Scientist: The target is the protein component of ribonuclease P from Eubacteriales, part of the enzyme that trims precursor tRNA. The site is a stretch of exposed strand with neighbouring loops and helices, and the binder is a nanobody, numbered sequentially along its chain like the target.

Target: MQKKYLIKKNSDYRKVYNKGISLSNRYTVIFVYKNNLNLKRLGFSVSKKIGKAVRRNFVRRRMKEICRLNKDWFLNGYDYIFIARKGIDEISYKALKNGMEKLAYRISKHITRET

Starting nanobody: QVQLVESGGGPVEAGGSLRLSCAASGRTSSLLVMAWFRQAPGKEREFLSVLNLTLGTTSIADSVKGRFTMSRDPAKITVYLQMNGLKPEDTAVYYCAASDMYTSRSSDLERFMQDWGQGTQVTVSS

This is the structural model for those sequences.
């Protein structure tokens, strides 16, 4: 995924966590907050509660690849962060992708209704 | 859908304590938050407390800080509101609510709630 589509600074992650709207399904939580940029940005968080480093890197890579292939799910001008929930490393790529798509759609629909 | 059932309400003397319970059932695996609200006669519904089911963190309204505490059962999707030092002005219908969506702006939280219990009456006599 090109670097311009990634949230890089810890302060930008904290801003989204503290001021954003969040939505969950069984395996993931999505956060969204506006960014005052003319592009979309993505972040990914996989805590040690998910498993050991190899498992966490597998989950992170999979979420990144799903988003890289599906950038049209996300609105320009917004930062989105996906957080892994327990069990995410045990589901199929298709199940993870479908769940992430529904979250991105619902949360984007909610924020456009609010603006 | 998620079904929410409150219990533990009733009459209580001023200065007394009550513990409310809310049990969630149905499609609970996607829930992010559970919350307590109350509505006194003739007033708008008031946010009291919210618990994040993923992070385990709680937030409580300033108006009841120090008297009310929210907690959860670690084994099931049940949350509690412990109410101490009750006053006649705490008389209200107490509601449990749940959502898979959350905002940290407490003034907006009510409209984010998707499932609501029927409410339990708390009546504090002097």
């Amino acid at each position: 995924m090109q670097k311009k589509y990634l949230i890089k600074k810890n302060s930008d992650y904290r801003k989204v966590y503290n001021k954003g709207i969040s939505l969950s399904n069984r395996y993931t939580v999505i956060f969204v907050y506006k960014n005052n940029l003319n592009l979309k940005r993505l972040g990914f968080s996989v805590s040690k509660k998910i498993g050991k480093a190899v498992r966490r890197n597998f989950v992170r890579r999979r979420m990144k690849e799903i988003c890289r292939l599906n950038k049209d799910w996300f609105l320009n001008g917004y930062d989105y962060i996906f957080i892994a929930r327990k069990g995410i490393d045990e589901i199929s790529y298709k199940a993870l992708k479908n769940g992430m798509e529904k979250l991105a759609y619902r949360i984007s629909k909610h924020i456009t209704r609010e603006t | 859908q998620v079904q929410l059932v409150e219990s533990g309400g009733g009459p209580v003397e001023a200065g007394g304590s009550l513990r409310l319970s809310c049990a969630a059932s149905g499609r609970t695996s996607s829930l992010l938050v559970m919350a307590w609200f109350r509505q006194a006669p003739g007033k708008e519904r008031e946010f009291l407390s919210v618990l994040n089911l993923t992070l385990g963190t709680t937030s409580i309204a300033d108006s009841v800080k120090g008297r009310f505490t929210m907690s959860r059962d670690p084994a099931k999707i049940t949350v509690y509101l412990q109410m101490n030092g009750l006053k006649p002005e705490d008389t209200a219908v107490y509601y449990c609510a749940a959502s898979d969506m959350y905002t940290s702006r407490s003034s907006d939280l009510e409209r984010f709630m998707q499932d609501w219990g029927q409410g339990t009456q708390v009546t504090v006599s002097s």

Colleague: Nothing here comes from an assay; all structures and effects on binding are computed. Each step is compared with the template, the best design so far.

Scientist: In the binder's CDR3, Phe112 rests against the target's Ile21 and His110. How does predicted affinity change with F112P?

Colleague: It falls, so we keep Phe112. Proline makes no lasting contact, and the binder's Met101 loses Ile21 too. The aromatic ring probably supports a shared hydrophobic cluster.

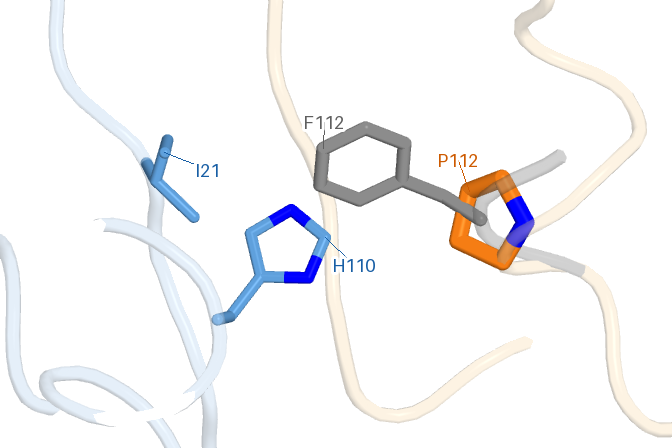
F112P beside the target's Ile21 and His110, with the old side chain gray, the new one orange and target residues blue. Here and below, any dashes link polar atoms that lie close in one sampled model; the discussion ignores those that don't recur across predictions.

Scientist: That Met101, also in CDR3, lies against the target's Ile21, Leu23 and His110. What is your estimate for M101V?

Colleague: It likely impairs binding severely and is dropped. The model cannot place the binder reliably. Valine may be too short to span that patch.

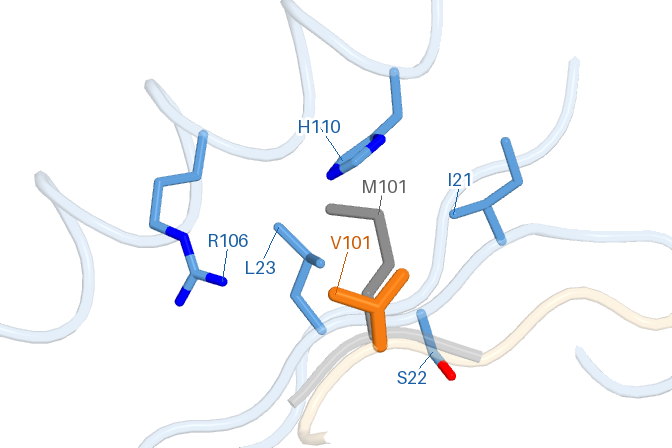
M101V with the target's Ile21, Ser22, Leu23, Arg106 and His110.

Scientist: CDR3's Arg111 forms a salt bridge with the target's Glu114. Does R111S tend to improve or spoil binding?

Colleague: It tends to improve predicted binding, and joins the template. Serine has no stable contact, so the contacts don't explain the gain. Shedding positive charge might suit such a basic target.

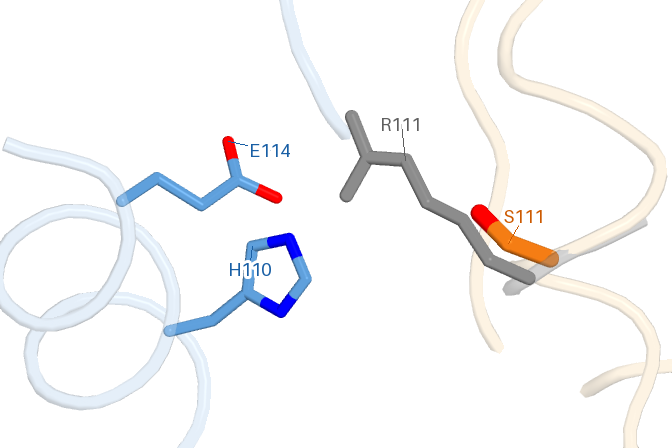
R111S with the target's His110 and Glu114.

Scientist: In CDR3, Tyr102 pairs backbone to backbone with the target's Ser22, and Gln114 grazes its Arg106. Do Y102T and Q114A together impair binding?

Colleague: No, predicted binding is left intact, and the template stands. Thr102 keeps the pairing, which presumably needs no ring, while Ala114 makes no lasting contact. The binder's Leu32 gains the target's Leu23, and its Ser104 gains Lys19.

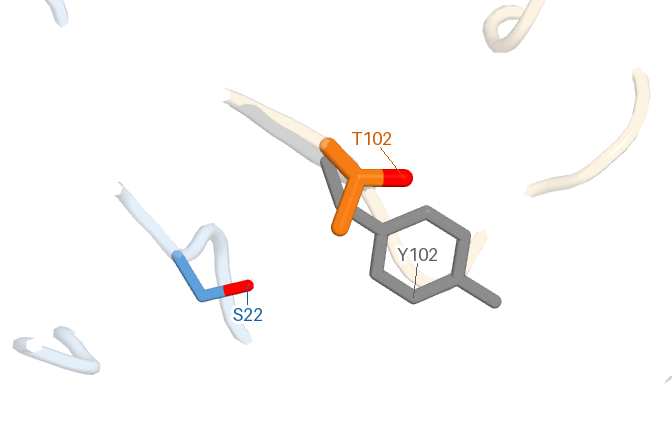
Y102T with the target's Ser22.

Scientist: Ser104 in CDR3 hydrogen-bonds to the backbone of the target's Asn18. Describe the effect of S104G.

Colleague: Predicted affinity falls, so serine stays. Glycine only brushes the target's Asn18 and Gly20. Losing the hydroxyl probably removes an anchor and may loosen the loop.

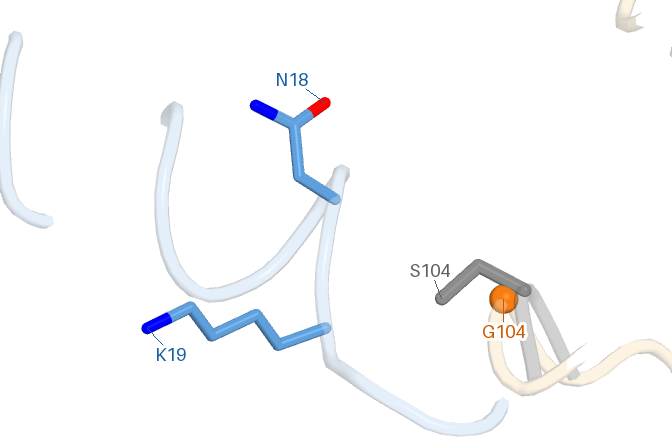
S104G with the target's Asn18 and Lys19.

Scientist: CDR1's Ser29 sits against the target's Arg26 and makes a backbone hydrogen bond to its Arg85. Would you expect S29D to improve, impair or maintain binding?

Colleague: It likely maintains it, and is not adopted. Aspartate keeps both contacts and adds a salt bridge to Arg26, which may barely repay the cost of stripping water from the charges.

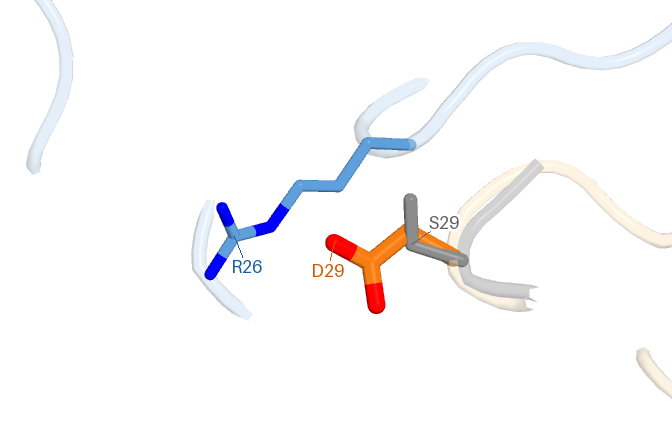
S29D with the target's Arg26.

Scientist: Back to the binder's Met101, on the target's Ile21, Leu23 and His110. Does M101N tend to help or spoil binding?

Colleague: It spoils it badly in the prediction, and is discarded. No dependable pose emerges. A short polar amide seems ill suited to this largely hydrophobic patch.

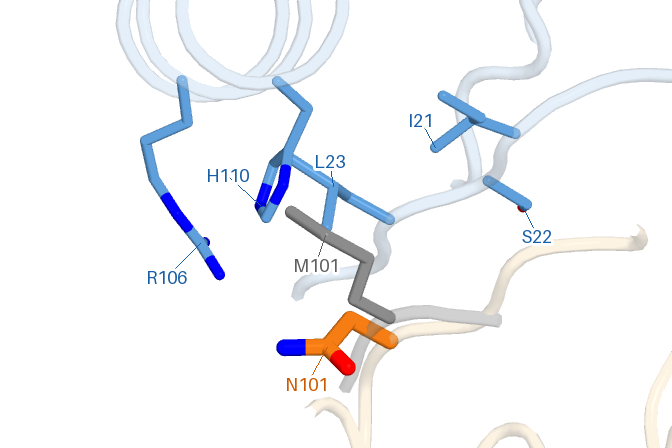
M101N with the target's Ile21, Ser22, Leu23, Arg106 and His110.

Scientist: Leu32 in CDR1 nestles among the target's Ser22, Ser24 and Val29. Does L32V impair binding?

Colleague: Yes, predicted binding is impaired, so leucine remains. The binder docks differently, with valine against the target's Asn25 and Arg26. Leucine's extra reach probably helps seat it on the strands.

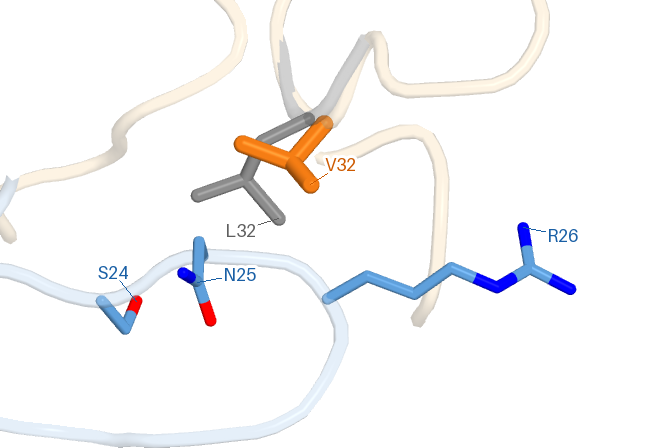
L32V, with the old binder laid onto the new pose, beside the target's Ser24, Asn25 and Arg26.

Scientist: What change comes from M101H, where the binder's methionine covers the target's Ile21, Leu23 and His110?

Colleague: Predicted affinity falls sharply, and methionine stays. Histidine keeps Leu23 and His110 and hydrogen-bonds to Arg106, but misses Ile21. Other contacts reshuffle: the binder's Leu55 gains the target's Tyr17 and Phe31, while its Thr54 loses a bond to Arg85. A rigid polar ring probably fits less well than a flexible nonpolar chain.

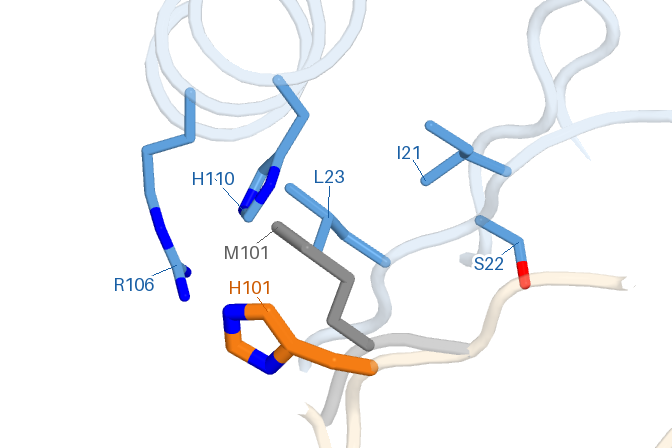
M101H with the target's Ile21, Ser22, Leu23, Arg106 and His110.

Scientist: CDR1's Leu31 makes a backbone hydrogen bond to the target's Arg85. Your estimate for L31S?

Colleague: It likely impairs binding, so we leave it out. Serine only skims the target's Ser24 and Arg85, and the binder's Thr54 also loses its bond to Arg85. Leucine's bulk may hold the loop in shape.

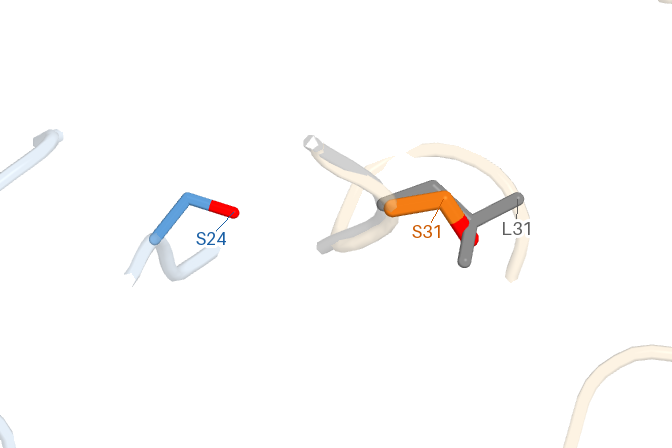
L31S with the target's Ser24.

Scientist: The binder's Ser29 touches the target's Arg26 and Arg85. Does S29G tend to improve or spoil binding?

Colleague: It seems to do neither in the model, and the template is unchanged. Glycine has only glancing contact with the target's Asn25, Arg26 and Arg85, so serine apparently contributes little.

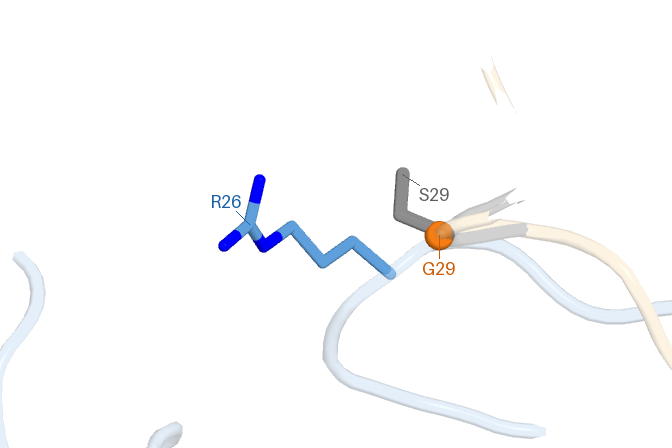
S29G with the target's Arg26.

Scientist: The binder's Met101 meets the target's Ile21, Leu23 and His110, and its Tyr102 pairs with Ser22. Do M101I and Y102F together impair binding?

Colleague: Yes, predicted binding is greatly impaired, and neither is kept. All those contacts survive, so they don't explain it. The other edits at 101 make me suspect isoleucine's branched shape, but this step cannot separate the two.

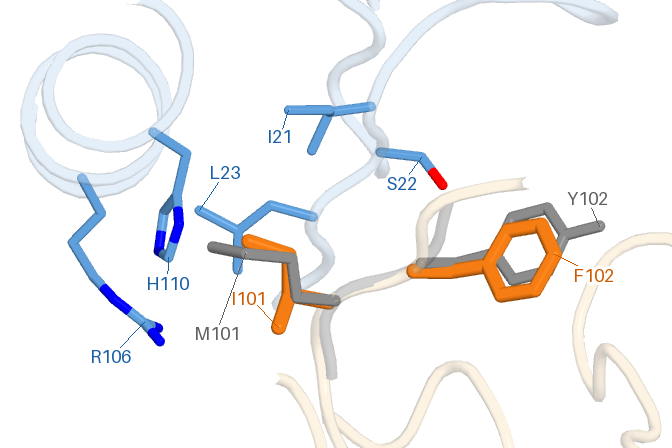
M101I and Y102F with the target's Ile21, Ser22, Leu23, Arg106 and His110.

Scientist: Describe the effect of S29W, replacing the binder's serine beside the target's Arg26 and Arg85.

Colleague: Predicted affinity falls, so Ser29 remains. Tryptophan lies against Arg26 but loses the backbone bond to Arg85. Since aspartate and glycine are tolerated, bulk is the likely problem.

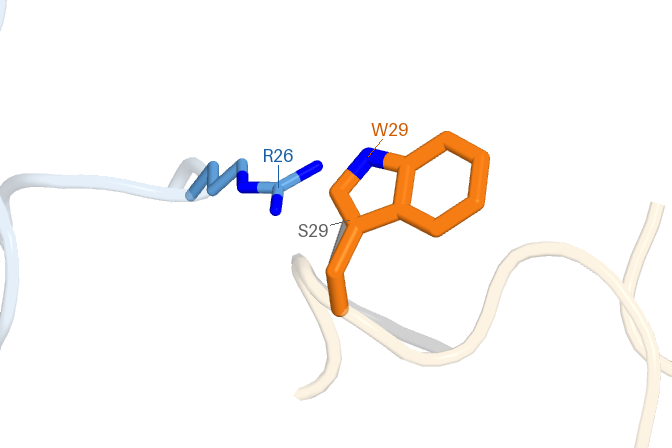
S29W with the target's Arg26.

Scientist: CDR2's Thr54 touches the target's Val29 and hydrogen-bonds to its Arg85. What do you expect from T54V?

Colleague: It likely improves binding substantially, and enters the template. Valine packs against both residues, although the binder's Ser30 and Leu31 lose backbone bonds to the target's Ser24 and Arg85, respectively. Swapping hydroxyl for methyl at nearly the same size probably suits a spot that is more hydrophobic than polar.

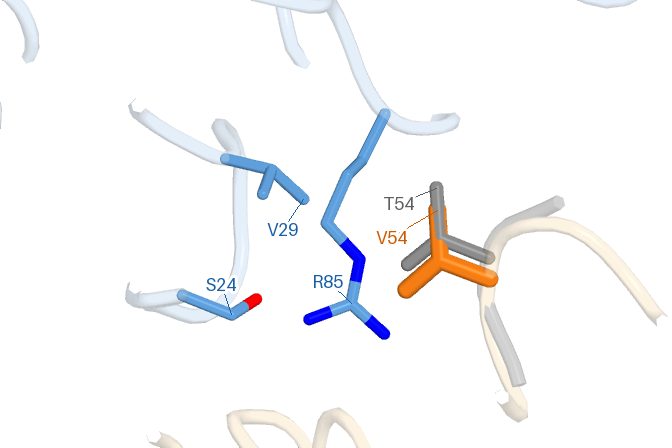
T54V with the target's Ser24, Val29 and Arg85.

Scientist: CDR3's Asp100 touches the target's Leu23, pairs with the backbone of Ser24 and forms a salt bridge with Arg106. Does D100S tend to help or spoil binding?

Colleague: Neither, by the prediction, so aspartate stays. Serine retains only the backbone pairing, while the binder's Leu31 regains its bond to Arg85. The salt bridge looks dispensable.

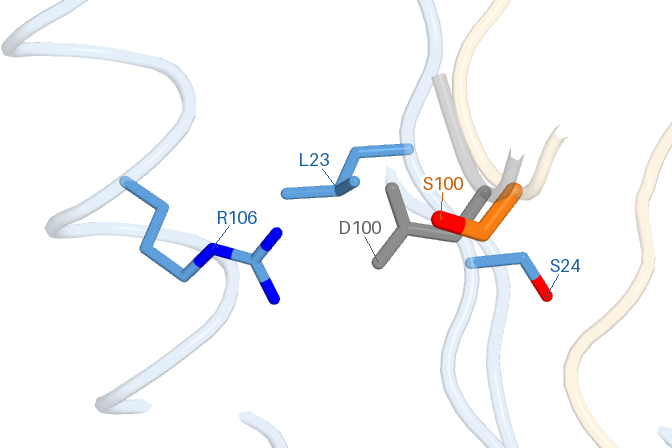
D100S with the target's Leu23, Ser24 and Arg106.

Scientist: CDR2's Asn52 has no lasting contact, and CDR3's Tyr102 pairs with the target's Ser22. Do N52H and Y102H together impair binding?

Colleague: No, they improve predicted binding, and both join the template. His52 hydrogen-bonds to Ser22 and leans on the target's Phe31, while His102 keeps the pairing. The binder's Leu55, Leu31 and Ser104 also gain contacts with the target's Phe31, Arg85 and Lys19, respectively. His52 may fill a gap, but neither edit can be credited alone.

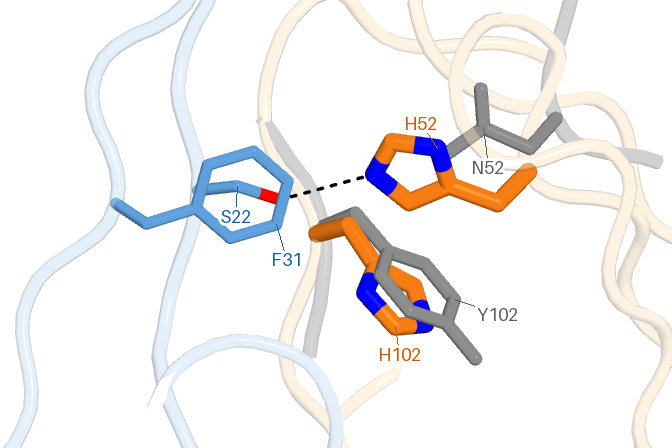
N52H and Y102H with the target's Ser22 and Phe31.

Scientist: On this template, the binder's Asp100 still bonds to the target's Ser24 and Arg106. What change does D100S bring here?

Colleague: Predicted affinity holds steady, and the template is retained. Serine again keeps the Ser24 pairing without the salt bridge, suggesting the backbone matters more than the charge.

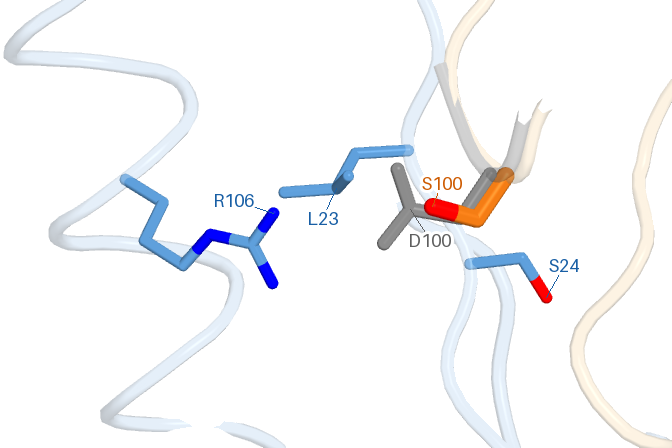
D100S with the target's Leu23, Ser24 and Arg106.

Scientist: Which design comes out best overall?

Colleague: The one carrying R111S, T54V, N52H and Y102H. It is predicted to bind far better than the start, with a confidently modelled interface.

Final nanobody: QVQLVESGGGPVEAGGSLRLSCAASGRTSSLLVMAWFRQAPGKEREFLSVLHLVLGTTSIADSVKGRFTMSRDPAKITVYLQMNGLKPEDTAVYYCAASDMHTSRSSDLESFMQDWGQGTQVTVSS

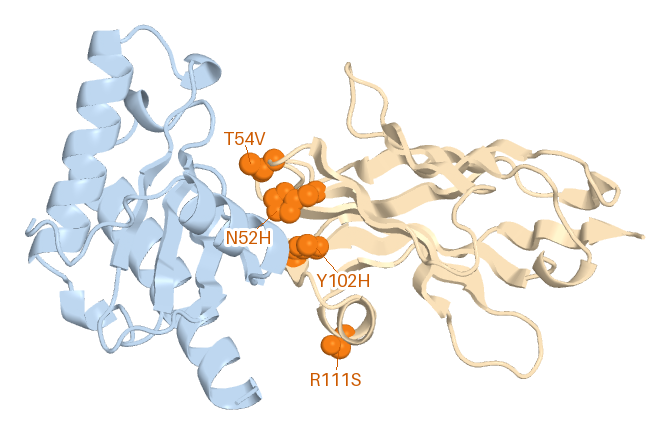
The whole final complex, with the target pale blue, the binder pale orange and side chains that differ from the start as orange spheres.

Scientist: So what does this target want from a binder?

Colleague: The predictions favor a CDR3 that pairs its backbone with the target's Ser22 and Ser24 through positions 102 and 100, where the side chains can vary. They favor methionine at 101 and phenylalanine at 112 over the target's Ile21, Leu23 and His110, with serine at 104 as a polar anchor.

In the binder's other loops, they favor leucines at 31 and 32, and nonpolar valine at 54 against the target's Val29. Histidine at 52, beside the target's Ser22 and Phe31, is favored in combination with histidine at 102.

They argue against short, branched or polar replacements at 101, proline at 112, glycine at 104, smaller residues at 31 or 32, and bulk at 29. Salt bridges bring little predicted benefit here, and serine is favored over arginine at 111.